# Nanobody design against glucose 1-dehydrogenase

The binder, a nanobody, covered a patch of loops and helices on a bacterial glucose 1-dehydrogenase, where nonpolar side chains lay among charged ones. All structures and effects on binding described here came from computation, and none from laboratory measurement.

Target sequence: MAEREIWSVEKIRNLFDLTGKTAIVTGGSGAFGHDAAKGLAAYGANVVVTSRRAEKIEAAAADIAGATGAKVKAVSCDVIDPDSVEAMVQETVTEFGGVDILVTAAGEADRHPAEEFPIDAWQKVMDSLVKGTYLCCQSAGRQMIKQGGGKIITVGSVRGELGHPGGYSAYGTAKGAVHLLTKQLSTEWAKYHINVNSIAPCIFWTPLTQQVIEDPELKKIFLSRIPWGRVADPQDFIGAVVFLASAASDFVTGEIMAVDGGSTAG

Starting nanobody: QVQLVESGGGLVQAGGSLRLSCAASGFSSYVDAIAWYRQAPGKEREWVAAIYPSYGLIKYADSVKGRFTISRDNAKNTVYLQMNSLKPEDTAVYYCYVRDFGEYWGQGTQVTVSA

The two are predicted to dock like this:
């Protein structure tokens, strides 16, 4: 049995504080990535947000910095290009001195009937979600090994656990692969004190567009698989992101954390 | 590349008709929702009509039921809003919206209905 200090009340209250930490959030202009980055920034992290589109990611960075007062840097990055990913990690190190947190929210998705899925479209989903997640984890992970630790949060999905008839054969397969990659990296990198966990969201809609699904018939369809009785809002994921990014989760690794209103529990 | 471009707006007298078009590219036939929204001066943007392709459903706001028809031509990747029996309170900027893993908006097209 290892001897450990007894934590003060102050240490306990500060378990979620990210002051002085540096986070990379890929897909930072998307709904999940934007709110994840905002949550990390609100808790004191310096944040790098990335996407392929420089204008969109610069706008996202300015919005988050304005809302939180945090240091936020936009970096263009194509997550399926290993050299682009390595350059983005090195820019983060140059700007902020290291990488403590990675959130891999970048990716593209597509839906087709399984029997008619164009193979090029199928491959694009696998490349962006699986290869792209892997390359980001690999490059940030190398830096975290040099630093003696870190926190990696992949973005899964309820579709990575349960099938759905709406043409998800590529997306669901890719997110299942991300779930297993999360577990695999957690076991390999535990010796380096790198936590690797995933958030698995259910379907989410922004407040502006949620009106589209308020029809009683549509509510039945969407909510038939969500015991909590509503679809998610991207803000519902902020708490999980901050928990998995912080000292509060130091003994949590290899976890696929469903934030899904009970969708996958029954 | 995902892109939405609206057209077909204009000035029309009350009781008249217009057909709005939205050229939608970069989407598969499997999207969560395709909708029209509108925004009158000084008002919040509001939903008007939607198609839910994955569920085979079409829905309308109460204020436009029986007067407006939403439709889609997959061969042309185009969404239409046929607006009949137009009223001055239908005056607004009309926006095309698509939901498929993300949310996409067009630039809007002005519809003005004179008394």
């Amino acid at each position: 049995m290892a001897e450990r200090e007894i934590w003060s009340v102050e240490k306990i209250r500060n378990l979620f504080d990210l002051t002085g930490k540096t986070a990379i959030v890929t897909g930072g202009s998307g709904a999940f990535g934007h709110d994840a980055a905002k949550g990390l920034a609100a808790y004191g992290a310096n944040v790098v947000v990335t996407s392929r589109r420089a204008e969109k990611i610069e706008a996202a960075a300015a919005d988050i910095a304005g809302a939180t007062g945090a240091k936020v840097k936009a970096v263009s990055c194509d997550v399926i290009d290993p050299d682009s990913v390595e350059a983005m990690v090195q820019e983060t190190v140059t700007e902020f001195g290291g990488v403590d947190i990675l959130v891999t929210a970048a990716g593209e998705a597509d839906r087709h009937p399984a029997e008619e899925f164009p193979i090029d479209a199928w491959q694009k989903v696998m490349d962006s979600l699986v290869k792209g997640t892997y390359l980001c984890c690999q490059s940030a992970g190398r830096q975290m090994i040099k630093q003696g630790g870190g926190k990696i949060i992949t973005v899964g999905s309820v579709r990575g656990e349960l099938g759905h008839p709406g043409g998800y054969s590529a997306y669901g397969t890719a997110k299942g692969a991300v779930h297993l990659l999360t577990k695999q990296l957690s076991t390999e990198w535990a010796k380096y004190h790198i936590n690797v966990n995933s958030i698995a969201p259910c379907i989410f809609w922004t407040p502006l567009t949620q009106q589209v699904i308020e029809d009683p018939e549509l509510k039945k369809i969407f909510l038939s698989r969500i015991p909590w009785g509503r679809v998610a809002d991207p803000q519902d994921f902020i708490g999980a992101v901050v928990f998995l990014a912080s000292a509060a989760s130091d003994f949590v690794t290899g976890e696929i954390m469903a934030v899904d209103g009970g969708s996958t529990a029954g | 590349q995902v892109q939405l471009v609206e057209s077909g707006g204009g000035l029309v007298q009350a009781g008249g008709s217009l057909r709005l078009s939205c050229a939608a590219s970069g989407f598969s036939s499997y999207v969560d929702a395709i909708a029209w929204y509108r925004q009158a001066p000084g008002k919040e943007r509001e939903w008007v009509a939607a198609i839910y392709p994955s569920y085979g459903l079409i829905k309308y706001a109460d204020s436009v039921k029986g007067r407006f028809t939403i439709s889609r031509d997959n061969a042309k990747n185009t969404v239409y809003l046929q607006m009949n029996s137009l009223k001055p309170e239908d005056t607004a900027v009309y926006y095309c919206y698509v939901r498929d893993f993300g949310e996409y908006w067009g630039q809007g097209t002005q519809v003005t209905v004179s008394a």

Residues were numbered sequentially along each chain, without an antibody numbering scheme. Initially, the binder's CDR1 lay against target Arg111, CDR2 against the stretch from Val212 to Phe222, and CDR3 against Tyr168, Tyr171 and the region around Thr206. Each mutant was made from, and compared with, the best design so far, called the incumbent.

## 1. p.Ser54Phe

Consider p.Ser54Phe in CDR2, which improved predicted binding. The serine had only grazed target Arg111, whereas the phenylalanine rested on target Pro165 and Gly166. Proline and glycine offer fairly flat surfaces that plausibly suited an aromatic ring.

The pose also shifted: the binder gained contacts with target Pro207, Leu208 and Gln211, while its Trp47 and Tyr52 left target Val212. The benefit may therefore have been partly indirect. This mutant became the incumbent.

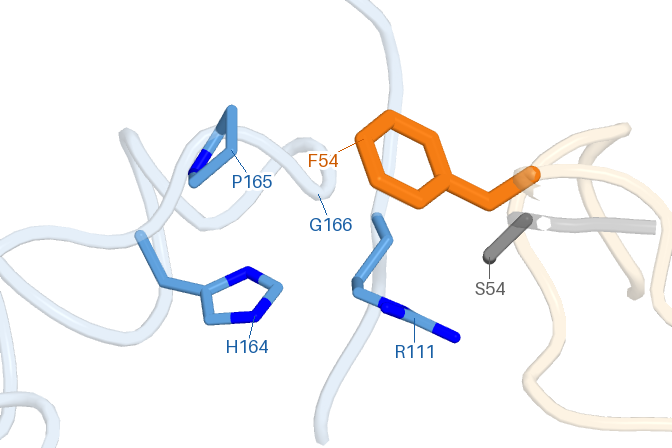
Position 54 in p.Ser54Phe with target Arg111, His164, Pro165 and Gly166, showing the old side chain in gray, the new one in orange and target residues in blue. These views use one predicted model apiece and draw its polar contacts as dashes; the text follows the consensus of the predictions, so the two can differ.

## 2. p.Tyr52Trp

According to the prediction, p.Tyr52Trp bound better than the incumbent. Both the old and the new CDR2 side chain lay against target Leu218 and Phe222, so the larger indole may simply have covered this nonpolar patch more fully. Nearby, binder Ala35 replaced Ala33 against target Leu208, and binder Arg99 lost a hydrogen bond to the backbone of target Phe204. Trp52 was carried forward.

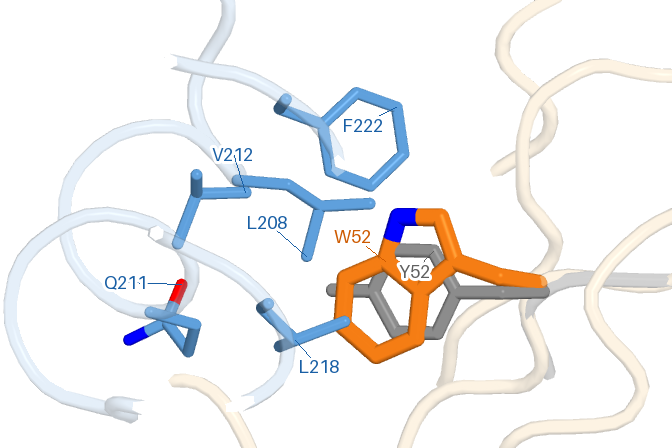
The p.Tyr52Trp site with target Leu208, Gln211, Val212, Leu218 and Phe222.

## 3. p.Tyr30Phe

Following p.Tyr30Phe in CDR1, the modelled complex was about equally stable. Phenylalanine kept the tyrosine's backbone hydrogen bond to target Arg111 and its packing against Arg111, His112 and Pro113, but no longer reached Gly166 or Gly167. The hydroxyl apparently contributed little, and the incumbent stood.

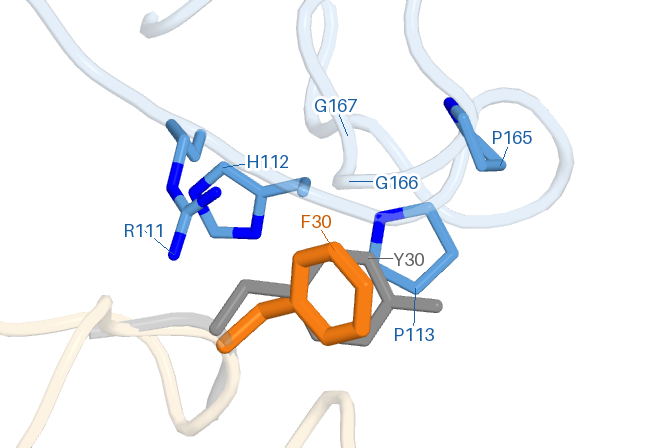
The p.Tyr30Phe site with target Arg111 to Pro113 and Pro165 to Gly167.

## 4. p.Tyr30Trp/p.Glu103Trp

When p.Tyr30Trp/p.Glu103Trp was applied, predicted binding stayed roughly flat. Trp30 reproduced the tyrosine's contacts. In CDR3, Trp103 touched target Thr206 as well as Pro207, which the glutamate had already reached, and binder Tyr97 gained hydrogen bonds to target Thr206 and the Leu208 backbone. These additions brought no net advantage, and the pair was dropped.

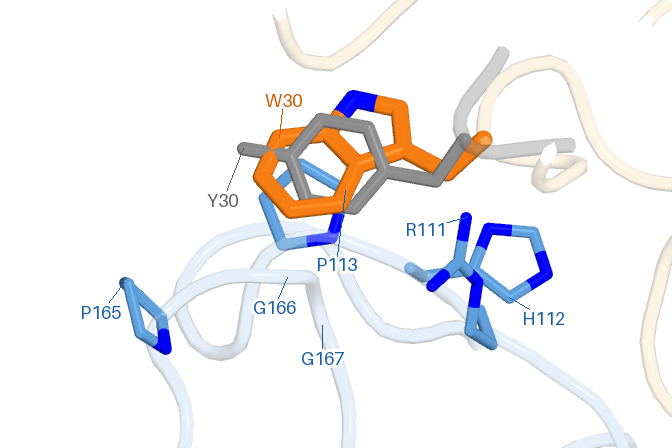
The p.Tyr30Trp site in the double mutant, with target Arg111 to Pro113 and Pro165 to Gly167.

## 5. p.Tyr30Trp

Carrying p.Tyr30Trp alone, the binder was predicted to bind much like the incumbent. This time the indole stayed on target His112 and Pro113 and hydrogen-bonded to Glu116, but gave up Arg111, Gly166 and Gly167. Binder Phe54 left target Pro165 and picked up Arg111, Pro113 and Gly167. The rings seemed to have redistributed the same loop surface between them, and the incumbent was retained.

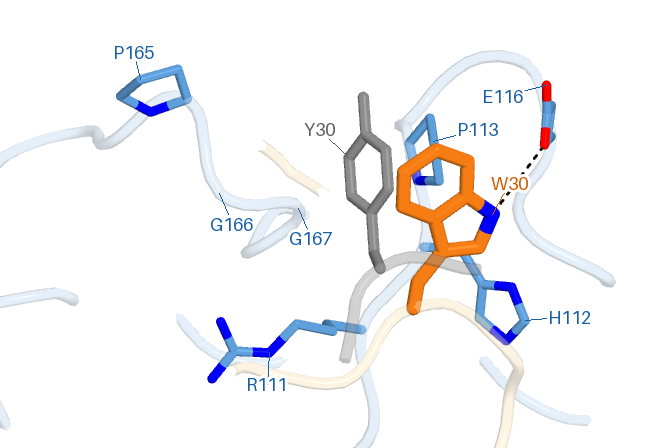
The p.Tyr30Trp site with target Arg111 to Pro113, Glu116 and Pro165 to Gly167.

## 6. p.Arg99Glu

Variant p.Arg99Glu behaved in the model as roughly equivalent to the incumbent. The CDR3 arginine had rested against target Thr206. Glutamate kept that contact and added a hydrogen bond, as a carboxylate readily does with a threonine hydroxyl.

Binder Tyr37 and Trp47 gained contacts at target Leu208 and Gln211, but CDR1 lost its hold on target Gly166, Gly167 and the Arg111 backbone. Gains and losses may have cancelled, and the incumbent did not change.

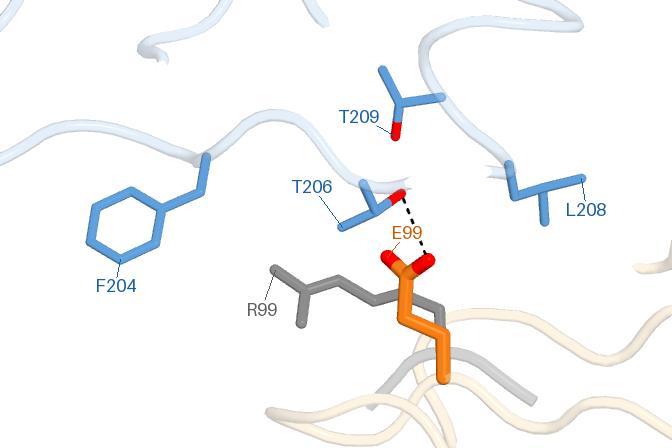
The p.Arg99Glu site with target Phe204, Thr206, Leu208 and Thr209.

## 7. p.Trp52Asp

Consider p.Trp52Asp, which made predicted binding far worse. The tryptophan had covered target Leu218 and Phe222, but with aspartate the binder could not be placed reliably, leaving no new contacts to examine. A short, charged side chain would be expected to fill this nonpolar site poorly and to be costly to bury. Trp52 stayed.

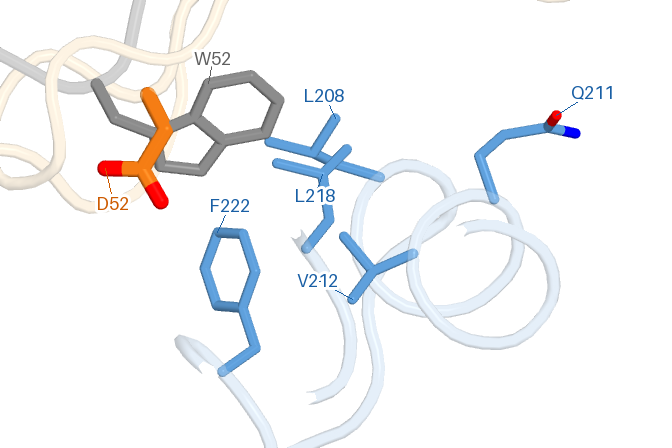
The p.Trp52Asp site with target Leu208, Gln211, Val212, Leu218 and Phe222.

## 8. p.Tyr30Leu/p.Ala50Phe

According to the prediction, p.Tyr30Leu/p.Ala50Phe bound far worse than the incumbent. No trustworthy pose emerged. Leucine removed the ring that had lain across the target loops around Pro113 and Gly167, while phenylalanine added bulk in CDR2, where Ala50 had just brushed target Leu208. Lost packing, crowding or both could have been responsible. Neither mutation was kept.

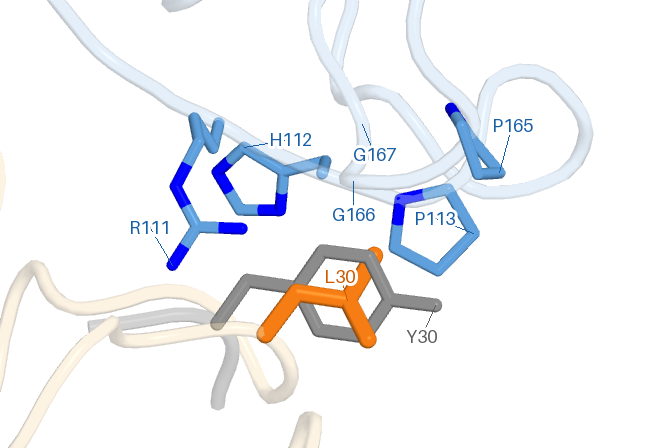
The p.Tyr30Leu site in the double mutant, with target Arg111 to Pro113 and Pro165 to Gly167.

## 9. p.Tyr30Thr/p.Tyr55Trp

Following p.Tyr30Thr/p.Tyr55Trp, the modelled complex was less stable. Thr30 kept the backbone hydrogen bond and packing at target Arg111, but lost His112, Pro113, Gly166 and Gly167. In CDR2, Trp55 retained target Ile221 but lost the tyrosine's contact with Phe222 and its hydrogen bond to His164. Both positions thus covered less of the target, so the blame could not be assigned to either alone. The pair was discarded.

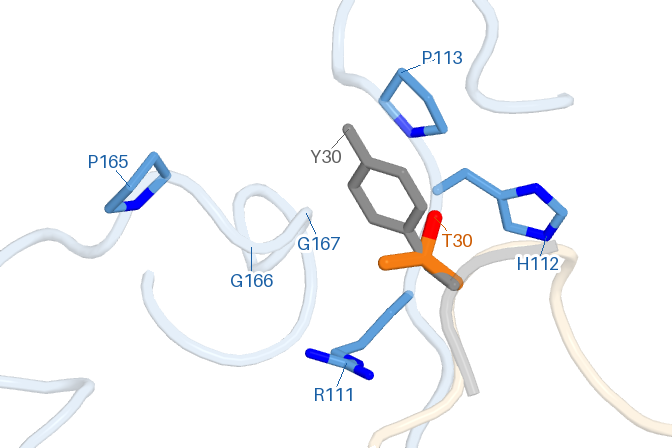
The p.Tyr30Thr site in the double mutant, with target Arg111 to Pro113 and Pro165 to Gly167.

## 10. p.Lys59Arg

When p.Lys59Arg was applied in CDR2, predicted binding went up. Arginine preserved the lysine's salt bridges with target Asp215 and Glu217, and its broad guanidinium group may have engaged these acids more effectively. Position 59 no longer touched target Leu218, but binder Leu57 now did, and binder Trp52 reached target Val212. This mutant became the incumbent.

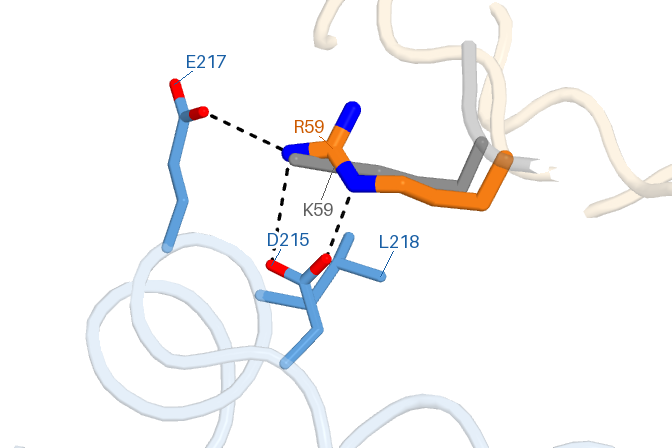
The p.Lys59Arg site with target Asp215, Glu217 and Leu218.

## 11. p.Tyr30Trp/p.Arg99Glu

Carrying p.Tyr30Trp/p.Arg99Glu, the binder was predicted to bind better than the incumbent. Trp30 kept only target His112 and Pro113 from the tyrosine's footprint, while binder Phe54 took up Arg111, Pro113 and Gly167. Glu99 again hydrogen-bonded to target Thr206. Binder Ser28 and Asp100 lost their polar links to target Arg111.

Each mutation had been neutral alone, but that was before Arg59 was present. The gain could have depended on their pairing or on the new background, and the contacts did not settle which. Both were carried forward.

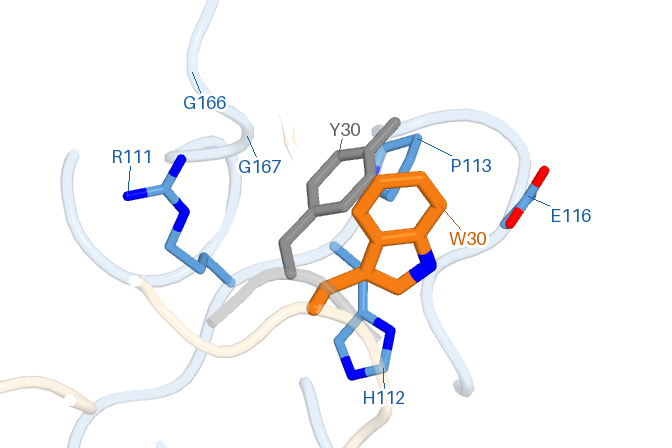
The p.Tyr30Trp site in the double mutant, with target Arg111 to Pro113, Glu116, Gly166 and Gly167.

## 12. p.Phe27Gly

Variant p.Phe27Gly behaved in the model as a severely compromised binder. Neither residue at this CDR1 position made lasting contact with the target. Even so, binder Tyr37 lost its links to target Pro207 and Leu208, and binder Phe54 left target Arg111, while binder Ser28 gained a hydrogen bond to target Asp110. Phe27 often supports CDR1 from within in antibody domains, so a flexible glycine may have loosened the loop. The phenylalanine was retained.

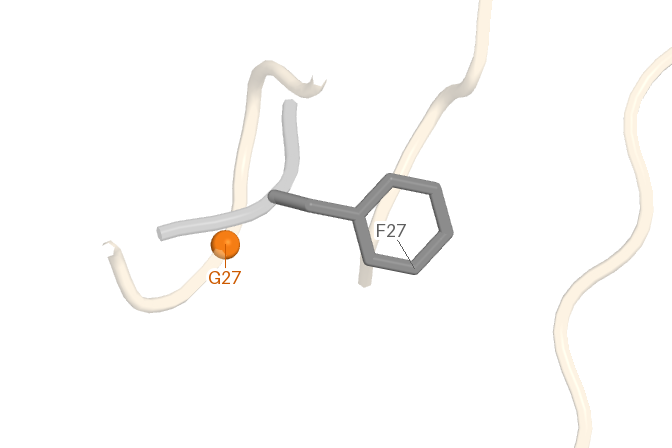
The p.Phe27Gly site, with no target residue close enough to be drawn.

## 13. p.Asp32Ser

Consider p.Asp32Ser in CDR1, which left predicted binding about the same. The aspartate's salt bridge with target Arg111 gave way to a glancing contact, while binder Ser28 regained its hydrogen bond to that residue's backbone. Either this compensated, or the salt bridge had been worth little, as is common near solvent. Asp32 remained.

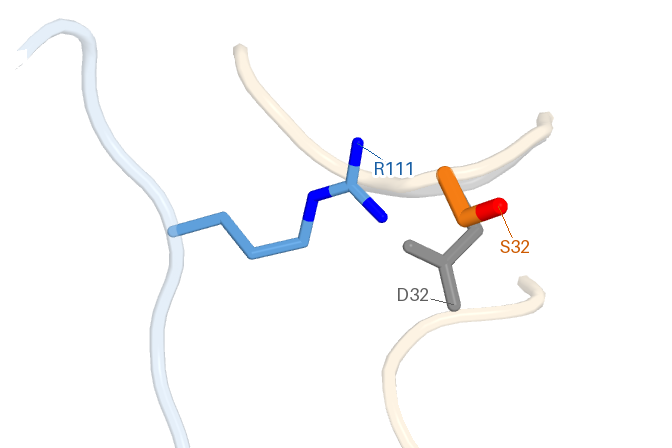
The p.Asp32Ser site with target Arg111.

## 14. p.Ala50Trp

According to the prediction, p.Ala50Trp bound far worse than the incumbent. Alanine had sat just within reach of target Leu208, and tryptophan yielded no reliable pose. Together with the earlier mutant containing Phe50, this suggested that the position had no room for a large ring. Ala50 was kept.

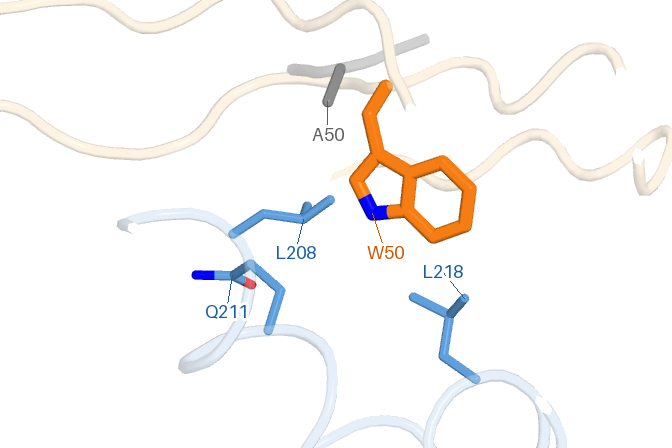
The p.Ala50Trp site with target Leu208, Gln211 and Leu218.

## The resulting design

The best design was mutant 11, carrying p.Tyr30Trp/p.Tyr52Trp/p.Ser54Phe/p.Lys59Arg/p.Arg99Glu. It was predicted to bind far better than the starting nanobody, with a confidently modelled interface.

Final sequence: QVQLVESGGGLVQAGGSLRLSCAASGFSSWVDAIAWYRQAPGKEREWVAAIWPFYGLIRYADSVKGRFTISRDNAKNTVYLQMNSLKPEDTAVYYCYVEDFGEYWGQGTQVTVSA

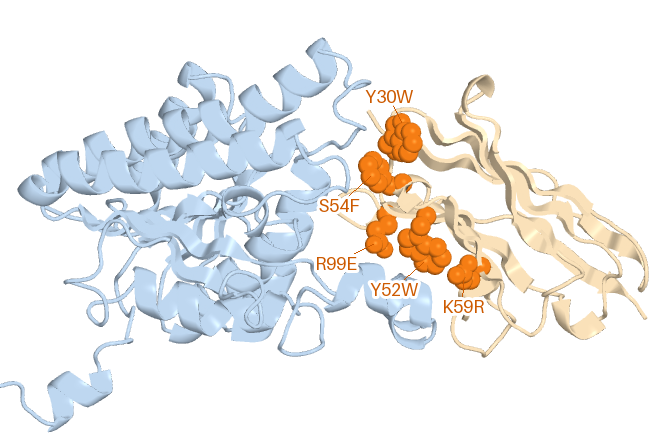
The final complex, with the target in pale blue, the binder in pale orange and side chains that differ from the start as orange spheres.

## What this target wanted from a binder

The predictions favored aromatic coverage of two target regions. Binder Trp52 lay on Leu208, Val212, Leu218 and Phe222, with Tyr55 alongside on Ile221 and Phe222. On the target loops around Pro113 and Gly167, Phe54 was joined by a ring at position 30, where tyrosine, phenylalanine and tryptophan were all tolerated.

Among polar residues, the predictions preferred arginine to lysine at binder position 59, facing target Asp215 and Glu217. Glu99 at target Thr206 featured in an improvement only alongside Trp30 and Arg59, and the salt bridge from binder Asp32 appeared dispensable. Binder Phe101 at target Tyr168 and Tyr171, and binder Tyr37 and Tyr97 at target Pro207 and Leu208, also carried the interface but were never varied.

The predictions argued against aspartate at binder position 52, a bulky ring at 50, and glycine in place of Phe27, even though that residue had no steady target contact. Nonaromatic residues at position 30 also looked unfavorable, although they were tested only together with other mutations.